User: The target is a GIY-YIG domain-containing protein from Gammaproteobacteria.

Target sequence: MKEYLMPIKLAPGVRDNNYFVYVLENPFNNTIFYIGYTGNLKDRFRSHVRKTPSSIEGKARATLIMSIHRAGEEITMTAVKSYSYRGLAMKFESTMIYEAYDRNEPLLNAPSKHLQSNLEWHLNSIPS

Starting nanobody, numbered sequentially along the chain: EVQLVESGGGLVQAGGSLRLSCVASGITIGNSAMAWYRQPPGNERDWVATIMGTITVYADSVKGRFTVSRDNAKNTLYLQMNSLEPEDTATYYCWDFRNEIWGQGTLVTVSS

A model of the two together, with the target as the first chain:
Amino acid sequence: MKEYLMPIKLAPGVRDNNYFVYVLENPFNNTIFYIGYTGNLKDRFRSHVRKTPSSIEGKARATLIMSIHRAGEEITMTAVKSYSYRGLAMKFESTMIYEAYDRNEPLLNAPSKHLQSNLEWHLNSIPS
Amino acid sequence: EVQLVESGGGLVQAGGSLRLSCVASGITIGNSAMAWYRQPPGNERDWVATIMGTITVYADSVKGRFTVSRDNAKNTLYLQMNSLEPEDTATYYCWDFRNEIWGQGTLVTVSS
Repeated sequence: MKEYLMPIKLAPGVRDNNYFVYVLENPFNNTIFYIGYTGNLKDRFRSHVRKTPSSIEGKARATLIMSIHRAGEEITMTAVKSYSYRGLAMKFESTMIYEAYDRNEPLLNAPSKHLQSNLEWHLNSIPS
Repeated sequence: EVQLVESGGGLVQAGGSLRLSCVASGITIGNSAMAWYRQPPGNERDWVATIMGTITVYADSVKGRFTVSRDNAKNTLYLQMNSLEPEDTATYYCWDFRNEIWGQGTLVTVSS
């Protein structure tokens, strides 16, 4: 595996040895589709691109990620904040997810009533 | 050439308001992730707020007082700062995640 081909970006002030809050972006429309947290960005990126989760929203994310890759592009992972304390990262992640859904951003985080239409919105950005 | 230019800083009394602008050139800001940071005198640059698409998130110290917005027609990011406190004194910078660039900064001084 070519681990050096992982487009992972760090916001200013994000520190190593921390818990990270991150976003995944669709490169075709420059729009986030997932908000998460992790203690290890590289491992989490590999998990997103290699695994198909069992949940309905996880399958939707995997479908989008595979479609982007088949079209010759890569998703981008950006760590937007880091915390030394896991609970703080979880709280910030929850705030971002809540704000995103409140604003009708096309996230694939939850099995909301908009999950399928959010997925379709992203898939429509990918060139034929 | 991609540039970010902040403006709108100045001297204001505690309890007052200011609106900062960050005009982008060489790129269209659109939905792209951008942020405001501030550097208090003698301190490190601290995160203030981030906008991604329409999502806005804020540092606890400014939540409820500061609002990030953008006007895509003017290719401009804004920071509306209300109920200013002396602790808000800093040079304010905008940051573009995609190109990983800073603006030059604009100084805000809040007097008691």

Reply: All structures and outcomes here are computed predictions, untested by experiment.

User: The first trial introduces N31K, T54I and R98Y into the binder. What happens to predicted binding?

Reply: Predicted binding drops sharply, and the complex cannot be placed reliably. In the starting design, N31 in CDR1 only grazes the target, but T54 in CDR2 hydrogen-bonds to target E105, and R98 in CDR3 forms a salt bridge with target E25. Isoleucine lacks the hydroxyl and tyrosine the charge, so either could matter. The starting design remains the reference.

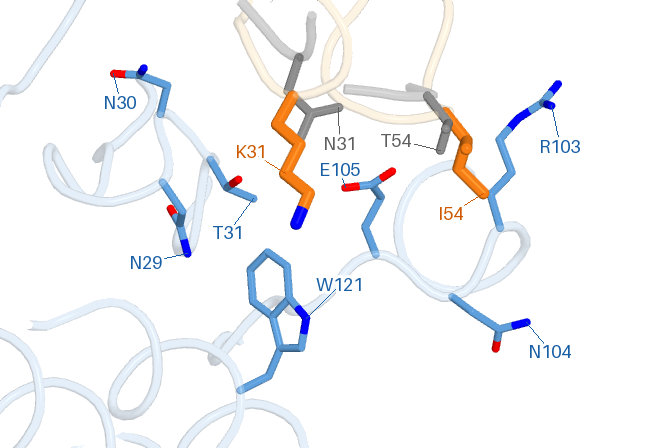
T54I and N31K near target N30, T31, R103 and E105, with old side chains gray, new ones orange and target residues blue. Dashes in these pictures mark polar contacts in a single prediction; the text counts only contacts that most of the models share.

User: Are N31H, V57E and R98T likely to hurt the interaction?

Reply: Yes, the prediction is far worse, with no dependable pose. V57 in CDR2 rests on the target's helical F92 and M96, an oily patch unlikely to welcome glutamate. R98's charge also disappears, so the cause is unresolved.

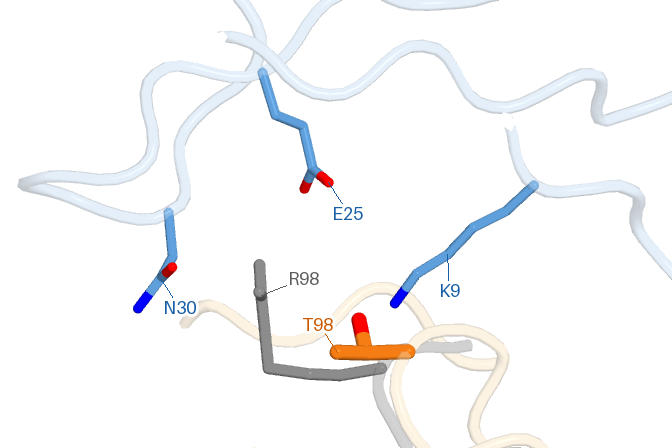
R98T, laid onto the earlier design's pose, with target K9, E25 and N30.

User: Do G53V and F97L strengthen or weaken the modelled complex?

Reply: They weaken the modelled complex greatly, leaving its arrangement uncertain. G53 in CDR2 skims target E105, while F97 in CDR3 lies against target A11 and T78. A branched valine might restrict the loop, and leucine offers less surface than a ring.

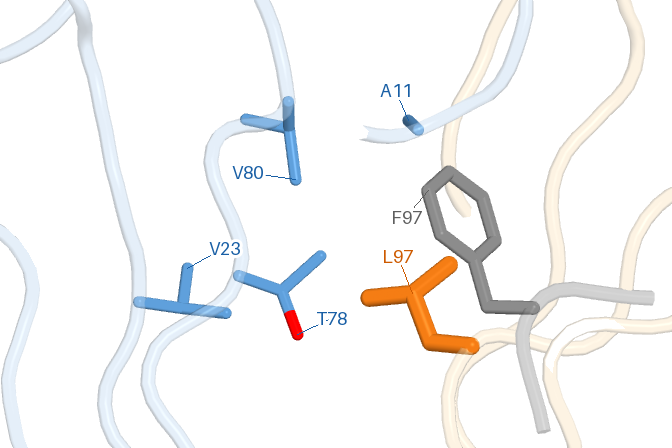
F97L with target A11, V23, T78 and V80.

User: Characterise the expected effect of V57L and F97R on binding.

Reply: Very unfavourable: predicted binding suffers and no trustworthy pose emerges. Leucine changes the shape presented to target F92 and M96, while arginine brings charge where a nonpolar ring meets target A11 and T78. Neither can be blamed alone.

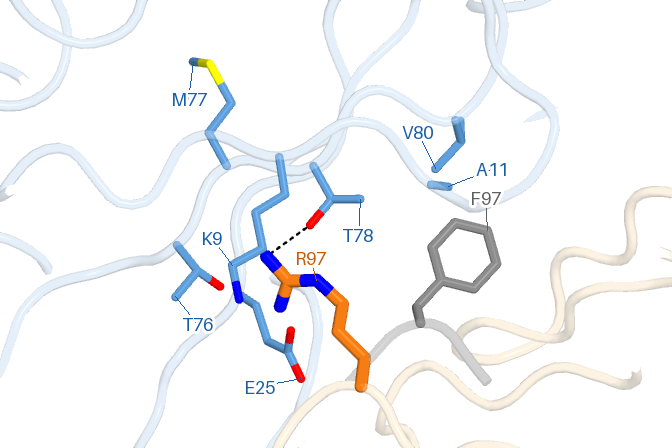
F97R with target K9, A11, E25 and T78.

User: Any predicted binding benefit from I29S and T54R?

Reply: Yes, a clear predicted benefit. T54 hydrogen-bonds to target R103 and E105. R54 keeps a backbone bond to E105, adds a salt bridge to it, and bonds to the backbone of target R103 and N104. A long, positive side chain plausibly suits this acidic spot. In CDR1, S29 brushes target N30, where I29 has no steady contact. Both swaps enter the reference.

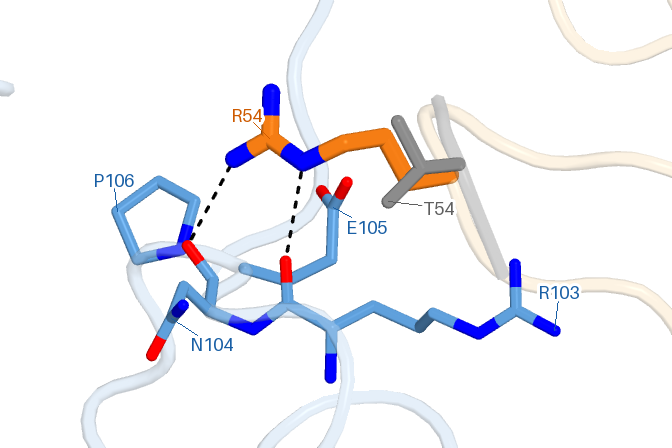
T54R with target R103, N104, E105 and P106.

User: Is predicted binding lost with S29N and F97S?

Reply: Yes, predicted binding declines steeply. The binder's N29 settles against target N30, and S97 makes a backbone hydrogen bond to target K9, but the ring's packing on target A11 and T78 is gone. Serine may be too small to cover that surface.

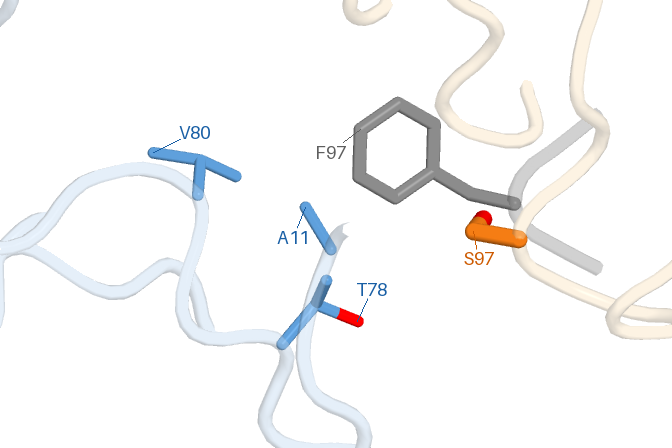
F97S with target A11, T78 and V80.

User: Next come M52Y and I55W, both in CDR2. What does the model expect for binding?

Reply: Predicted binding decreases. W55 reaches target I35, M96 and R103, beyond the isoleucine's contacts, but lets go of E99. Y52 trades methionine's contacts with target V23, V80 and M96 for I32. Binder R54 also loses its backbone bond to target E105, and V57 leaves target F92, suggesting the loop accommodates these rings awkwardly. Neither swap is kept.

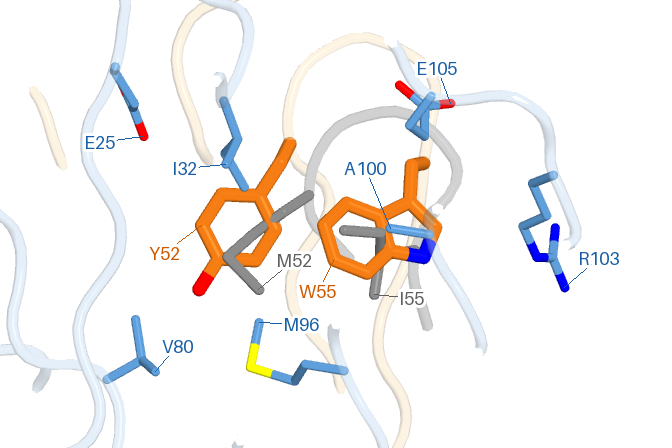
I55W and M52Y with target I32, V80, M96, A100 and E105.

User: Would G53K with F97L be expected to harm binding?

Reply: Yes, it is predicted to harm binding badly, and no pose is convincing. Lysine could in principle pair with target E105, which G53 grazes, but this combination shows no such reward. F97L again accompanies a change at 53, so their effects remain entangled.

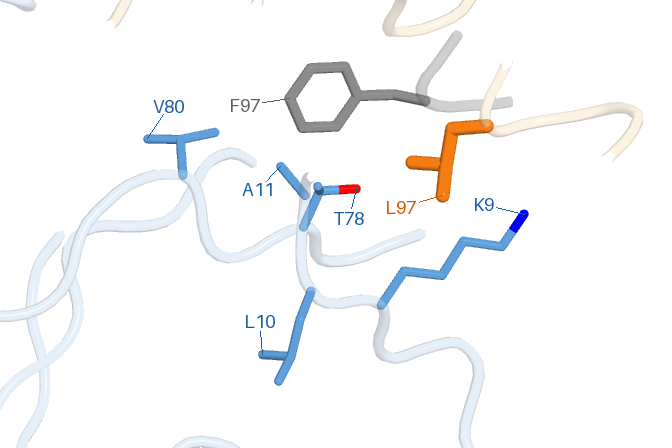
F97L with target K9, A11, T78 and V80.

User: Is the modelled complex stronger or weaker with I55F and W95L?

Reply: Much weaker in the prediction, with no reliable docking. I55 sits among target I32, E99, A100 and E105. W95 joins the binder's framework residues Y37 and W102 around target P12. Aromatic rings pack well against proline, so losing one may be costly, though I55F could contribute.

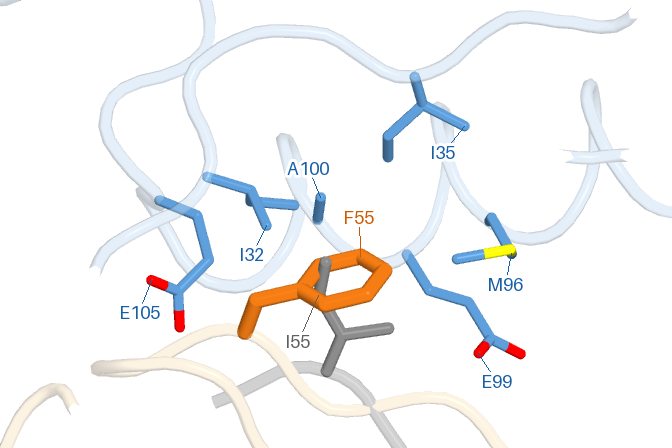
I55F with target I32, M96, E99, A100 and E105.

User: How would you describe the predicted effect of M52Y, G53N and I55W?

Reply: Favourable: predicted binding improves. Y52 packs against target I32 and M96, and N53 meets target T31. W55 spreads over target I35, M96, E99, A100 and R103 and hydrogen-bonds to E105. The same rings do worse than the reference without G53N, so asparagine makes the difference in this setting, perhaps by helping the loop seat them. All three swaps join the reference.

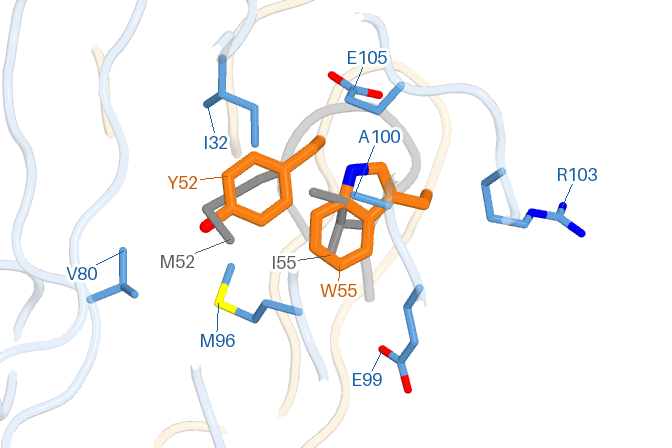
I55W and M52Y with target I32, M96, E99, A100, R103 and E105.

User: Does the model see any gain from R54K and R98W?

Reply: None. They are a major predicted liability, and the pose becomes uncertain. R54 bonds to the backbone of target N104, and lysine keeps its charge but not its broad hydrogen-bonding group. R98 bonds to target K9 through its backbone and also to N30, in a polar setting that may suit tryptophan poorly.

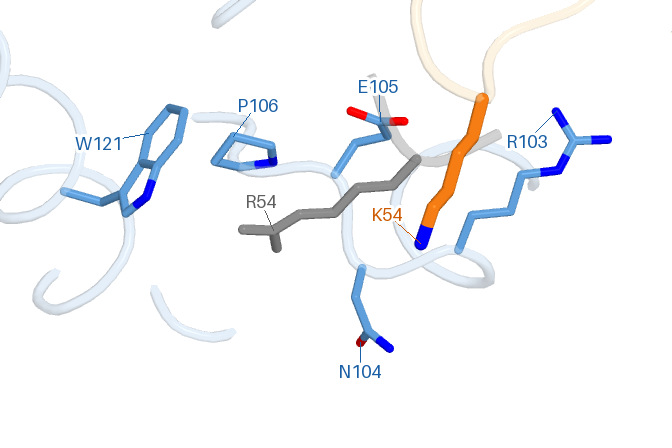
R54K with target R103, N104, E105 and P106.

User: Do S29L, S32Y and Y52F cost any predicted binding?

Reply: Yes, predicted binding falls. L29 loses serine's hydrogen bond to target N30 and finds no steady partner. Y32 in CDR1 rests on that same N30, as serine does. F52, lacking tyrosine's hydroxyl, keeps target I32 but exchanges M96 for V23 and V80. Either the lost bond or the altered ring contacts could be responsible.

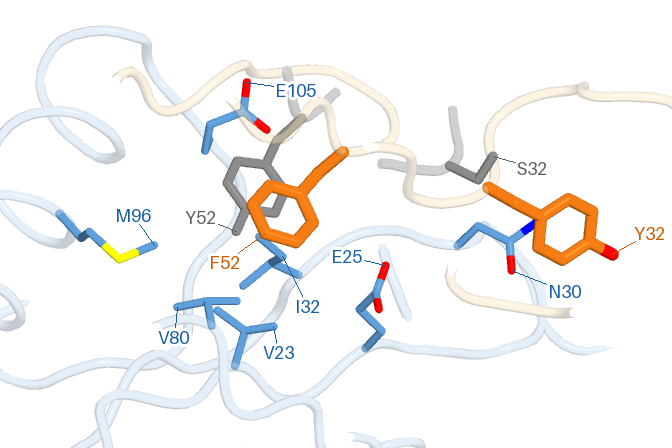
Y52F and S32Y with target V23, N30, I32, V80 and M96.

User: Suppose W55F and F97L go in. Where does predicted binding go?

Reply: Predicted binding stays about level, and the reference is unchanged. F55 covers much the same target surface, trading I35 for I32 and losing the hydrogen bond to E105. L97 holds target T78 but releases A11 and K9, while binder W95 picks up A11. This tolerance hints that G53V, G53K and W95L drive the earlier losses, although the surrounding sequence differs.

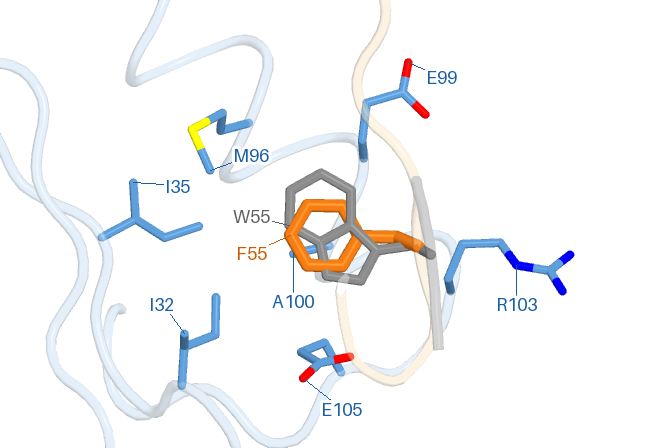
W55F with target I32, I35, M96, E99, A100 and E105.

User: Could you tell me whether Y52F and R54E are likely to damage the interaction?

Reply: Yes, they are predicted to hurt it. F52 again leaves target M96 for V23 and V80. E54 loses arginine's bonds to target N104 and E105, making a backbone bond to R103 instead. A negative charge near E105 is plausibly unwelcome, but Y52F may share the cost.

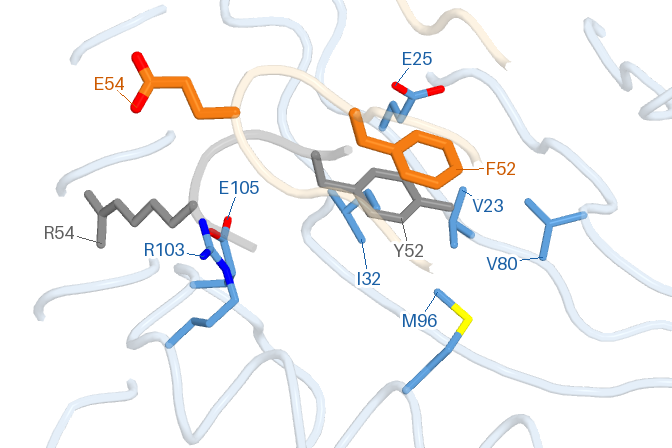
Y52F and R54E with target V23, I32, V80, M96, R103 and E105.

User: Do R54T and W55I tighten or loosen the predicted complex?

Reply: They loosen the predicted complex considerably. Both restore starting residues. T54 hydrogen-bonds to target R103 and E105 but misses N104. I55 touches target I32, A100 and E105, giving up I35, M96, E99 and R103, and binder N53 leaves target T31. The larger side chains seem important for spanning the helix and neighbouring loop.

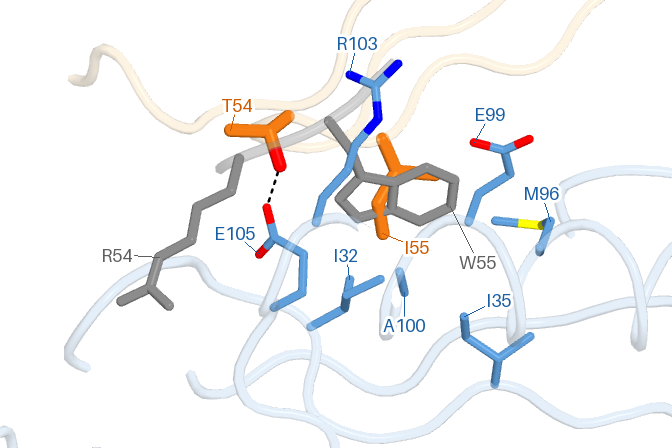
W55I and R54T with target I32, I35, M96, E99, R103 and E105.

User: Sum up the computed effect of N53K and R98N.

Reply: Strongly unfavourable for predicted binding, with no credible pose. Lysine replaces the compact asparagine lying against target T31, and asparagine at 98 has much less reach than the arginine bonding to target N30. Both positions change size and charge, so the cause is ambiguous.

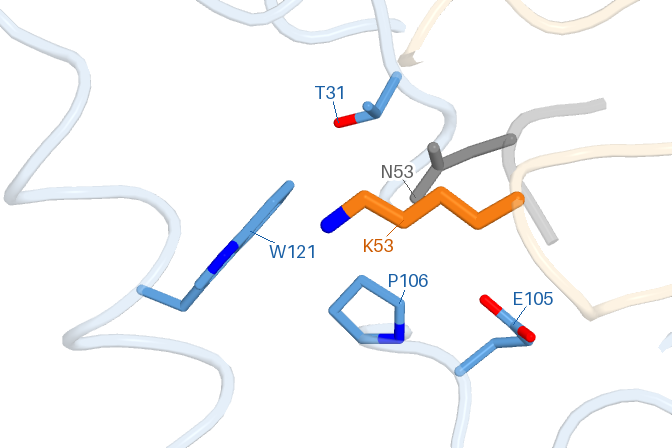
N53K with target T31, E105, P106 and W121.

User: Is there a predicted advantage to S32T, R98L and E100D?

Reply: No, predicted binding is far poorer, and the binder has no settled placement. Threonine adds bulk beside target N30, and leucine has no polar side chain to offer it. In CDR3, binder E100 forms a salt bridge with target K9 that the shorter aspartate might struggle to keep.

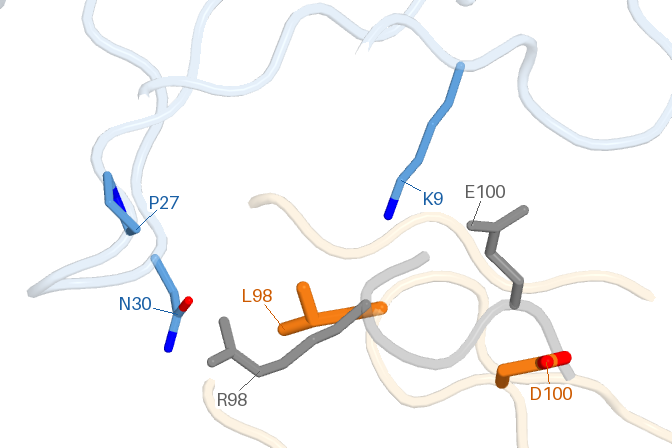
R98L and E100D with target K9, P27 and N30.

User: Does modelled binding slip with S29Y and R98Y?

Reply: Yes, modelled binding declines heavily and the binder shifts position. Y29 loses serine's hold on target N30. Y98 only grazes N30 and loses the backbone bond to target K9. In the framework, Y37 loses its hydrogen bond to target P12, and W47 moves from target F92 to P12 and G13. Losing the polar anchors may let the whole interface slide.

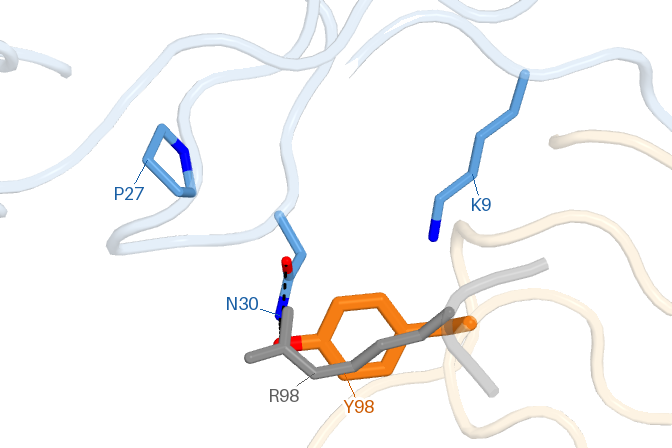
R98Y with target K9, P27 and N30.

User: What happens to expected binding with S32G and V57I?

Reply: Predicted binding increases, and both swaps pass into the reference. I57 lies on target F92 and M96 as valine does, and its extra carbon may fill that patch better. G32 only skims target N30, and binder S29 and N31 lose hydrogen bonds, while N53 gains contact with target E105. The contacts alone do not clearly explain the improvement.

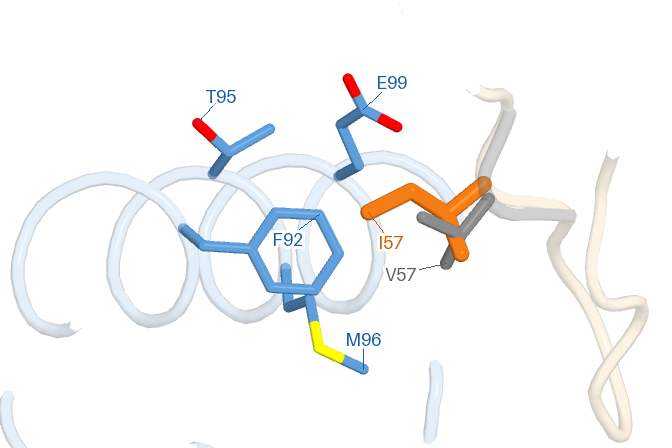
V57I with target F92, T95, M96 and E99.

User: Which design comes out best overall, and what does this target want?

Reply: The latest reference, carrying I29S, S32G, M52Y, G53N, T54R, I55W and V57I, is predicted to bind far better than the start, with a confidently modelled interface.

Final sequence: EVQLVESGGGLVQAGGSLRLSCVASGITSGNGAMAWYRQPPGNERDWVATIYNRWTIYADSVKGRFTVSRDNAKNTLYLQMNSLEPEDTATYYCWDFRNEIWGQGTLVTVSS

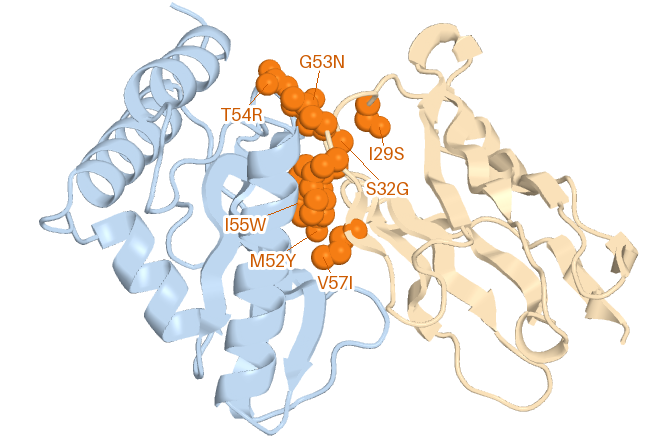
The whole final complex, target pale blue and binder pale orange, with side chains that differ from the start as orange spheres.

The predictions favour a CDR2 that covers the target's helix and adjacent strand and loop. That means tyrosine at 52 against target I32 and M96, paired with asparagine at 53 beside T31, arginine at 54 along N104 to P106, a large aromatic at 55 across M96 to E105, and a branched hydrophobic residue such as isoleucine at 57 on F92 and M96.

Elsewhere they favour keeping the binder's aromatic Y37, W95 and W102 around target P12, and W47 on target K81 and F92. Position 97 appears to need a sizeable nonpolar side chain against target T78, with binder R98 and E100 near target K9. Small residues at 29 and 32 suit the area around target N30.

The predictions discourage glutamate at 54 or 57, valine or lysine at 53, serine or arginine at 97, and above all replacing R98, which fares far worse in every trial that includes it. Because swaps always come in groups, these warnings about single positions remain inferences.